Side-chain substitutions in a minibinder against a bacterial antitoxin

The target was a bacterial antitoxin, modelled with this sequence: MRDFDDYGLKMCRFQAELFLQSKERTTCSSPIFLRRFMYSAVAKRMDREGFLFEMITQEEVMHEIICEFGESDYGKEKYSEEELYWMGYLYRYWCYTRQIGSKNLYRILKPAELRKVYYPYHSLDPAQAIERIIEAKNLSEEDYIQRGVELLREMRKSRS

The starting minibinder had this sequence: MSEESRLAMEQYSMYVQRRYEDELGDEVREAYERYRREGSDGTLRGFLNAAKRRFEEVADRMEPERRRELEELLDLGLEVFEMLMQ

Co-folded model of the target and the binder:
Amino acid sequence: MRDFDDYGLKMCRFQAELFLQSKERTTCSSPIFLRRFMYSAVAKRMDREGFLFEMITQEEVMHEIICEFGESDYGKEKYSEEELYWMGYLYRYWCYTRQIGSKNLYRILKPAELRKVYYPYHSLDPAQAIERIIEAKNLSEEDYIQRGVELLREMRKSRS
Amino acid sequence: MSEESRLAMEQYSMYVQRRYEDELGDEVREAYERYRREGSDGTLRGFLNAAKRRFEEVADRMEPERRRELEELLDLGLEVFEMLMQ
């Protein structure tokens, strides 16, 4: 696990502000924007050490996502600015401190699931919030990773 | 490799590492973390090979049922990986 430092703080604030700005600056729903961001090439660059967040603005990130996925006006649901800021901060804090990629984190914890714990968790220290989320998901995470073994056994059988 | 197969390998590798972290040790953990960060076929191969080599080093010291389970899991991962690379 990586220690949280000044660079990590700036990265978290960058992603938090990006998510907040997406409410008014994108035409698609928040769930669509968040999925697209977590799958995006820019998020993958942010996952690597040495990302130069000072060389790009949130507006430019949103433009890159449009170029990558196309324009979308699908869906109506926009999360609140407070929820979006917190979700952006928490996702990046998790990626940074536990060295997990954005795409993989999205697969483990969908935006709708994270949003559900905003009210009880948003005032907690991010590390504490993450630990509670991991603990709450341990039963489902155990089933999730066990399924991988089952799927591999099925793949071996079907090709033998 | 398909997206479904990549997801299955990710889930499988998390299972192996979580259950057998103590037996597999630090070098395998490093290989696993590289795979988790990069997600490439090369880093997956590196993890699987490192885990198998380490298993061969420690198998005689493992509890018999855990040894059998880990051996089966590593053989499974290596076999399926090679099938998917063809």
């Amino acid at each position: 696990m990586r220690d949280f430092d000044d660079y990590g703080l700036k990265m978290c604030r960058f992603q938090a502000e990006l998510f907040l700005q997406s409410k008014e600056r994108t035409t698609c729903s928040s769930p669509i924007f968040l999925r697209r961001f977590m799958y995006s090439a820019v998020a993958k660059r942010m996952d690597r050490e040495g990302f130069l967040f000072e060389m790009i603005t949130q507006e430019e990130v949103m433009h890159e996502i449009i170029c990558e996925f196309g324009e979308s006006d699908y869906g109506k649901e926009k999360y609140s600015e407070e929820e979006l800021y917190w979700m952006g901060y928490l996702y990046r804090y998790w990626c940074y401190t536990r060295q997990i990629g954005s795409k993989n984190l999205y697969r483990i914890l969908k935006p709708a699931e994270l949003r559900k714990v905003y009210y009880p968790y948003h005032s907690l220290d991010p590390a504490q919030a993450i630990e509670r989320i991991i603990e709450a998901k341990n039963l489902s995470e155990e089933d999730y990773i066990q399924r991988g073994v089952e799927l591999l056994r099925e793949m071996r059988k079907s090709r033998s | 490799m398909s997206e479904e197969s990549r997801l299955a390998m990710e889930q499988y590798s998390m299972y192996v590492q979580r259950r057998y972290e103590d037996e597999l040790g630090d070098e395998v953990r490093e290989a696993y973390e590289r795979y988790r960060r990069e997600g490439s076929d090369g880093t997956l191969r590196g993890f699987l090979n490192a885990a198998k080599r380490r298993f061969e080093e420690v198998a005689d010291r493992m509890e018999p049922e855990r040894r059998r389970e880990l051996e089966e899991l590593l053989d499974l991962g290596l076999e399926v990986f090679e099938m998917l690379m063809q």

All structures were predicted, and every binding outcome was computed from their interfaces rather than measured.

The first variant combined M9F and E79D and was predicted to bind better than the starting design, which could not be placed reliably on the target. F9, in the binder's first helix, lay against target L152, while D79, in the fourth, formed a salt bridge with target R156. Both pairings were chemically complementary, but their contributions could not be separated. This variant became the parent.

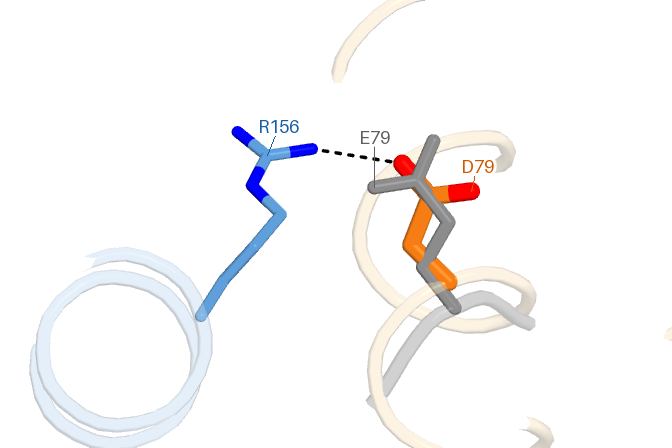
E79D is shown beside target R156, with the old side chain in gray, the new one in orange and the target residue in blue. These views use one predicted model apiece and draw its polar contacts as dashes; the discussion ignores those that don't recur across predictions.

E10V was expected to enhance affinity and was carried forward. The first-helix glutamate had lacked a consistent partner, whereas valine grazed target N104, R107 and I108. The binder also shifted, bringing S5 against target M155 and R6 against the similarly charged target R107, while R18 lost a salt bridge to target E141. A small nonpolar residue may have let the helix settle more favorably.

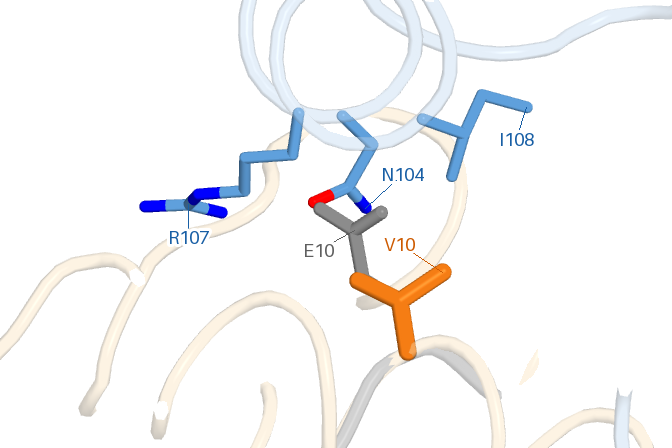
E10V is shown with target N104, R107 and I108, the old binder overlaid on the new pose.

With E4W and M83Q, the binder was predicted to bind much more weakly, and the parent was retained. Tryptophan lost the light contact that E4 had made with target L151 and M155. In the fourth helix, M83 had rested against target R156 and R159, which glutamine only brushed. Methionine may better suit the aliphatic stems of these arginines, although either substitution could have been responsible.

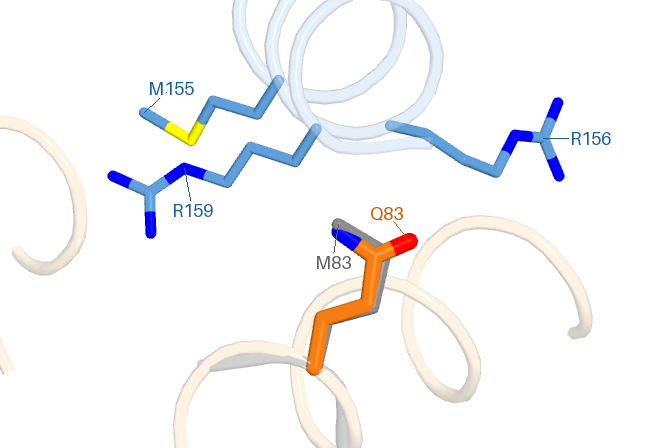
M83Q is shown with target M155, R156 and R159, the old binder overlaid on the new pose.

E3L was expected to reduce affinity and was discarded. Near the start of the first helix, E3 had formed a hydrogen bond to target Y39 and a salt bridge with target R107. Leucine could supply neither, and binder R6 and L7 also lost contact with R107, suggesting that the carboxylate helped anchor this end of the helix.

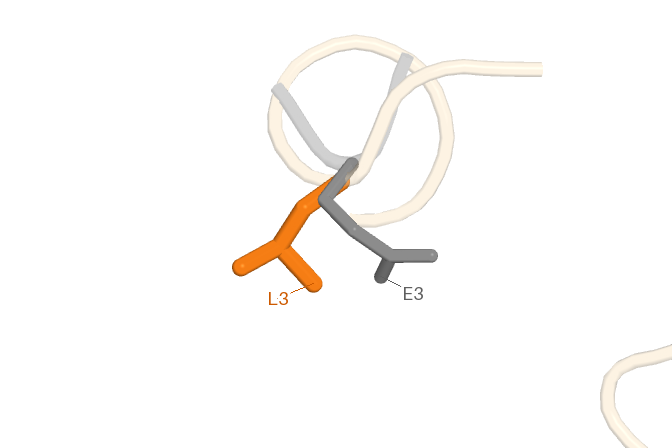
E3L is shown after superposing the binders, with no target residue near enough to draw.

The pair R37N and L84I was predicted to bind worse than the parent and was not kept. The backbone of R37, in the second helix, had been hydrogen bonded to that of target G101, and L84 had lightly touched target M155 and R159. Neither replacement maintained contact. Because asparagine can make the same backbone bond, its loss probably reflected altered positioning, caused by either substitution or both.

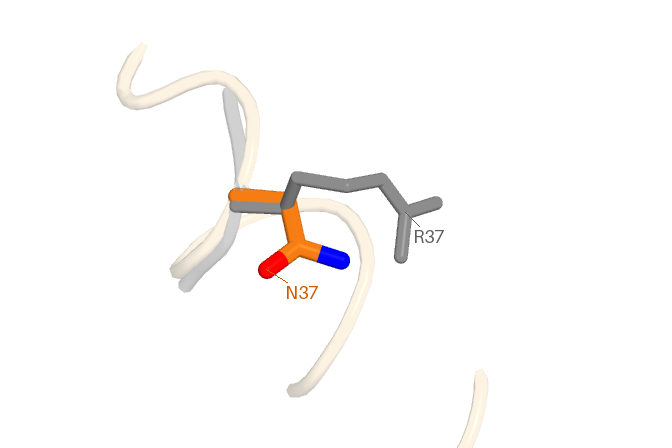
R37N is shown after superposing the binders, with no target residue near enough to draw.

E3R was expected to hurt binding, so the parent stood. Arginine lost the glutamate's interactions with target Y39 and R107, plausibly because a positive side chain was poorly suited to the neighborhood of another arginine. Binder R18 regained its salt bridge to target E141, but this did not compensate.

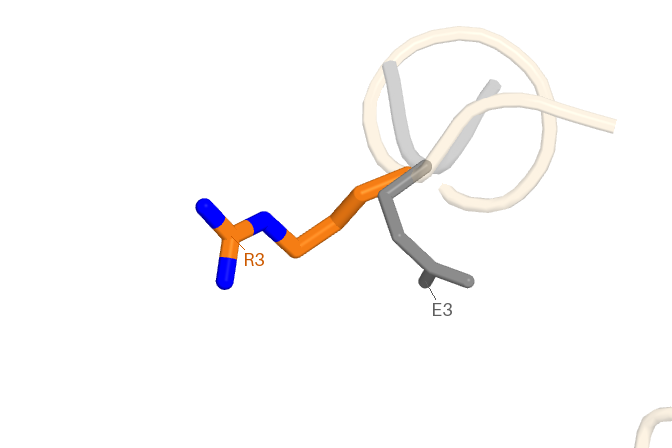
E3R appears in an overlay of the binders, without any target residue in drawing range.

The S5T variant was predicted to bind far worse and was set aside. Threonine still lay against target M155, but the binder moved: E4 and Y12 gained contacts with target L151 and V149, respectively, while R6 and L7 left target R107. The added methyl group may have disturbed the seating of the first helix, though the local contact alone did not explain the result.

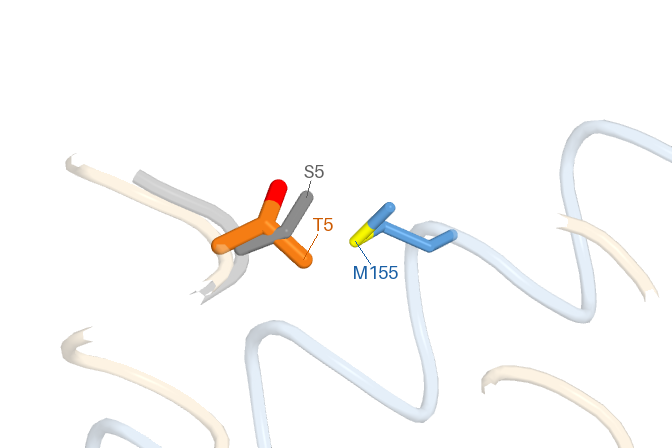
S5T is shown with target M155, the old binder overlaid on the new pose.

Together, E3I and L76K were expected to reduce affinity greatly, and neither was adopted. No reliable binding arrangement emerged. In the parent, E3 had engaged target Y39 and R107, and L76, in the fourth helix, had nestled among target L152, R153 and R156. Removing the carboxylate and placing lysine near arginines were both plausible causes.

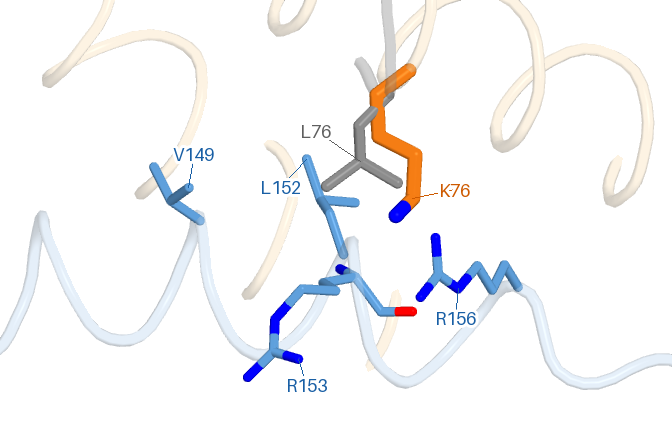
L76K is shown with target V149, L152, R153 and R156.

E56D was predicted to bind more tightly and became the new parent. Neither acidic residue at this third-helix position contacted the target consistently. Elsewhere, binder M83 gained contact with target M155, but the contacts offered no direct explanation for the improvement.

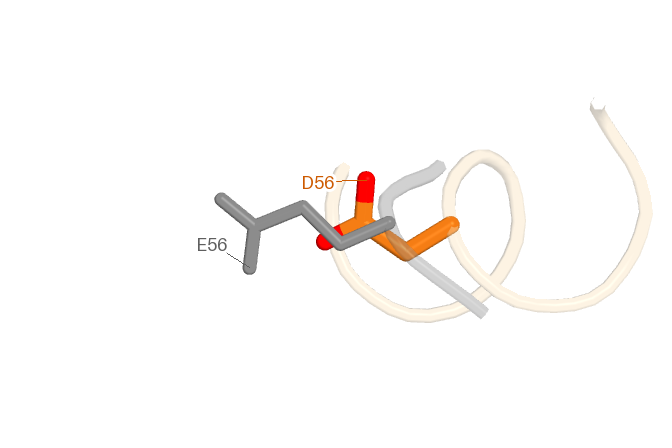
E56D is shown with no target residue near enough to draw.

A8I was expected to hurt binding severely and was rejected. The first-helix alanine had fitted against target L151 and L152, whereas the isoleucine variant could not be positioned with confidence. Although that surface was hydrophobic, it probably left too little room for a larger, branched side chain.

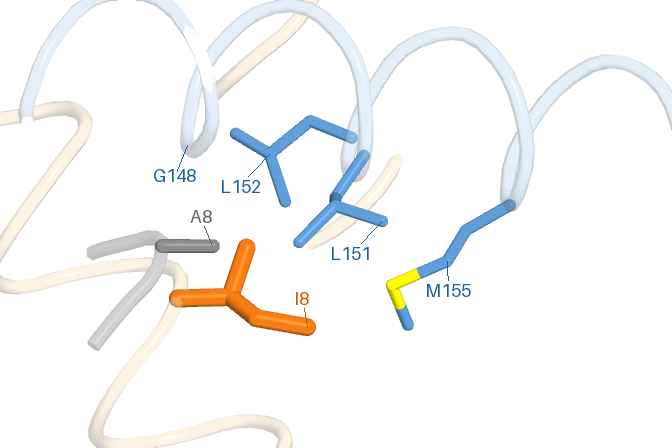
A8I is shown with target G148, L151, L152 and M155.

With E38Q, the binder was predicted to bind much more weakly, leaving the parent unchanged. In the second helix, E38 had formed a salt bridge with target R48, while glutamine found no lasting partner. The hydrogen bond from binder E3 to target Y39 also disappeared. Since glutamine is nearly the same size as glutamate, the missing charge was the likely cause.

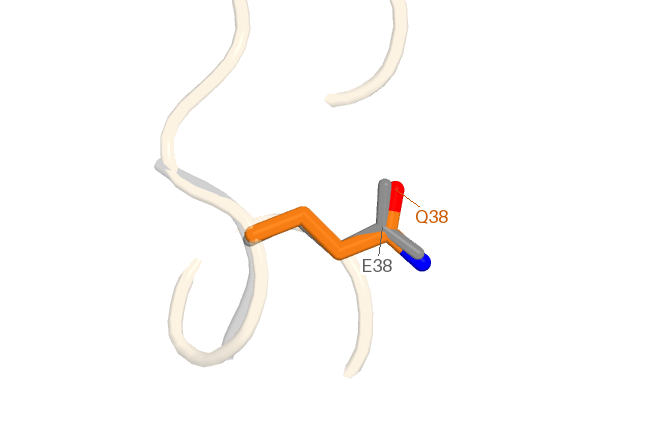
E38Q appears in an overlay of the binders, without any target residue in drawing range.

Combining R18K with E38Q was also expected to reduce affinity sharply, and the pair was dropped. In the first helix, R18 had touched target I145 and hydrogen bonded to the backbone of target S140. Lysine kept the former contact but traded the bond for a salt bridge with target E141. Binder Q38 again failed to engage target R48, and because E38Q alone had been so costly, the effect of lysine remained unclear.

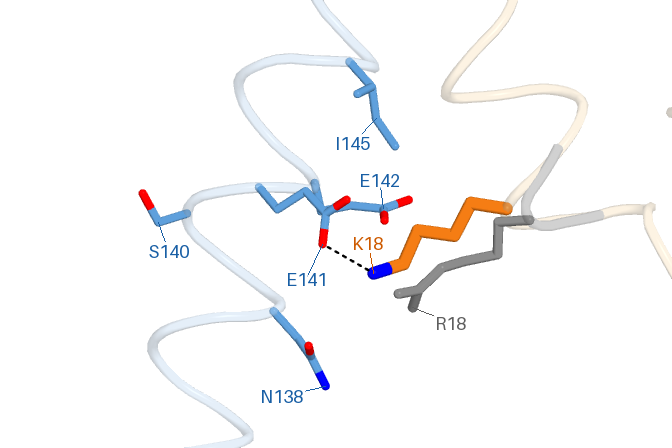
R18K is shown with target N138, S140, E141, E142 and I145.

E3R, now introduced into the parent carrying D56, was predicted to bind far worse and was not retained. The interactions with target Y39 and R107 vanished again, and the binder shifted. New salt bridges from binder R18 to target E141 and E142 did not offset this, supporting a preference for negative charge at position 3.

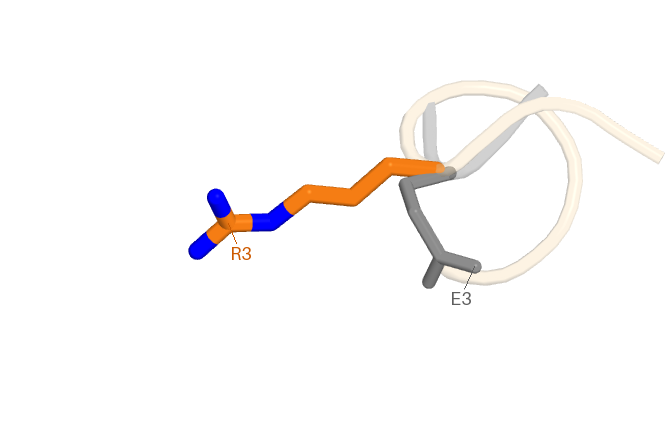
E3R is shown after superposing the binders, with no target residue near enough to draw.

R6A was expected to enhance affinity greatly and was carried forward. The first-helix arginine had placed its positive charge beside target R107; alanine preserved contact without that charge. Binder V10, E38 and L84 gained contacts with target N104, K44 and M155, respectively, although L7 lost its contact with target R107. Relief of repulsion was a likely explanation, perhaps aided by the smaller side chain.

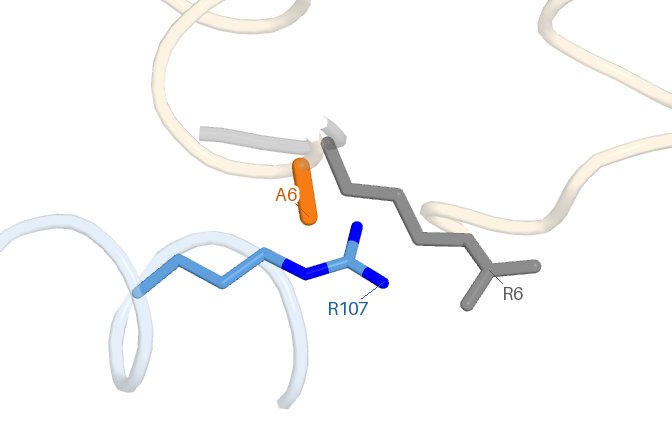
R6A is shown with target R107.

The variant with Y12F and R36M was predicted to bind about as well as the parent, which was kept. Phenylalanine covered target V149 and L152 as tyrosine had. In the second helix, methionine lost the arginine's hydrogen bonds to the backbone of target R98 and Q99, but still touched target I100, and its own backbone still bonded to target G101 and N104. The hydroxyl and guanidinium groups thus appeared dispensable, unless opposing effects cancelled.

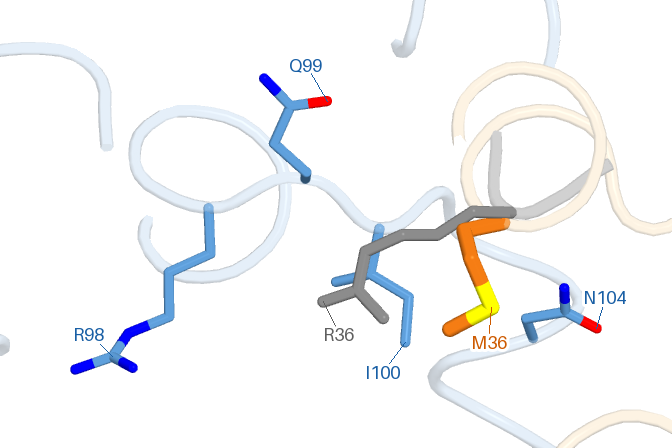
R36M is shown with target R98, Q99, I100 and N104.

The best design carried R6A, M9F, E10V, E56D and E79D. It had a confidently modelled interface and was predicted to bind far better than the starting design.

Its sequence was: MSEESALAFVQYSMYVQRRYEDELGDEVREAYERYRREGSDGTLRGFLNAAKRRFDEVADRMEPERRRELEELLDLGLDVFEMLMQ

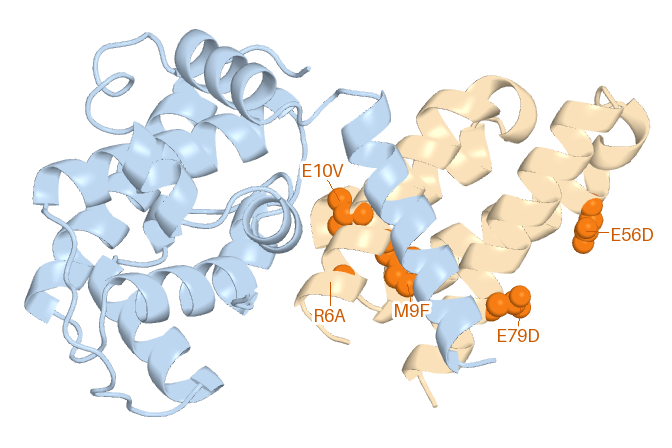
The whole final complex is shown with the target in pale blue, the binder in pale orange and the side chains that differ from the start as orange spheres.

Overall, the predictions favored a binder that covered the nonpolar face of the target helix spanning Y144 to M155 and offered acidic side chains to the surrounding basic residues. The first helix supplied much of that cover, with small residues at positions 5 and 8 and aromatic rings at 9, 12 and 15. It also did best with alanine at 6 and valine at 10, near target R107 and I108. The fourth helix added nonpolar L76, V80, M83 and L84, while the second contributed backbone hydrogen bonds around position 36.

Negative charge was most clearly favored at binder positions 3 and 38. In the final model, E3 paired with target R35, E38 with target K44 and R48, and E72 and D79 with target R156. The predictions argued against removing the acids at 3 or 38, introducing branched side chains at 5 or 8, and placing positive charge beside target R107.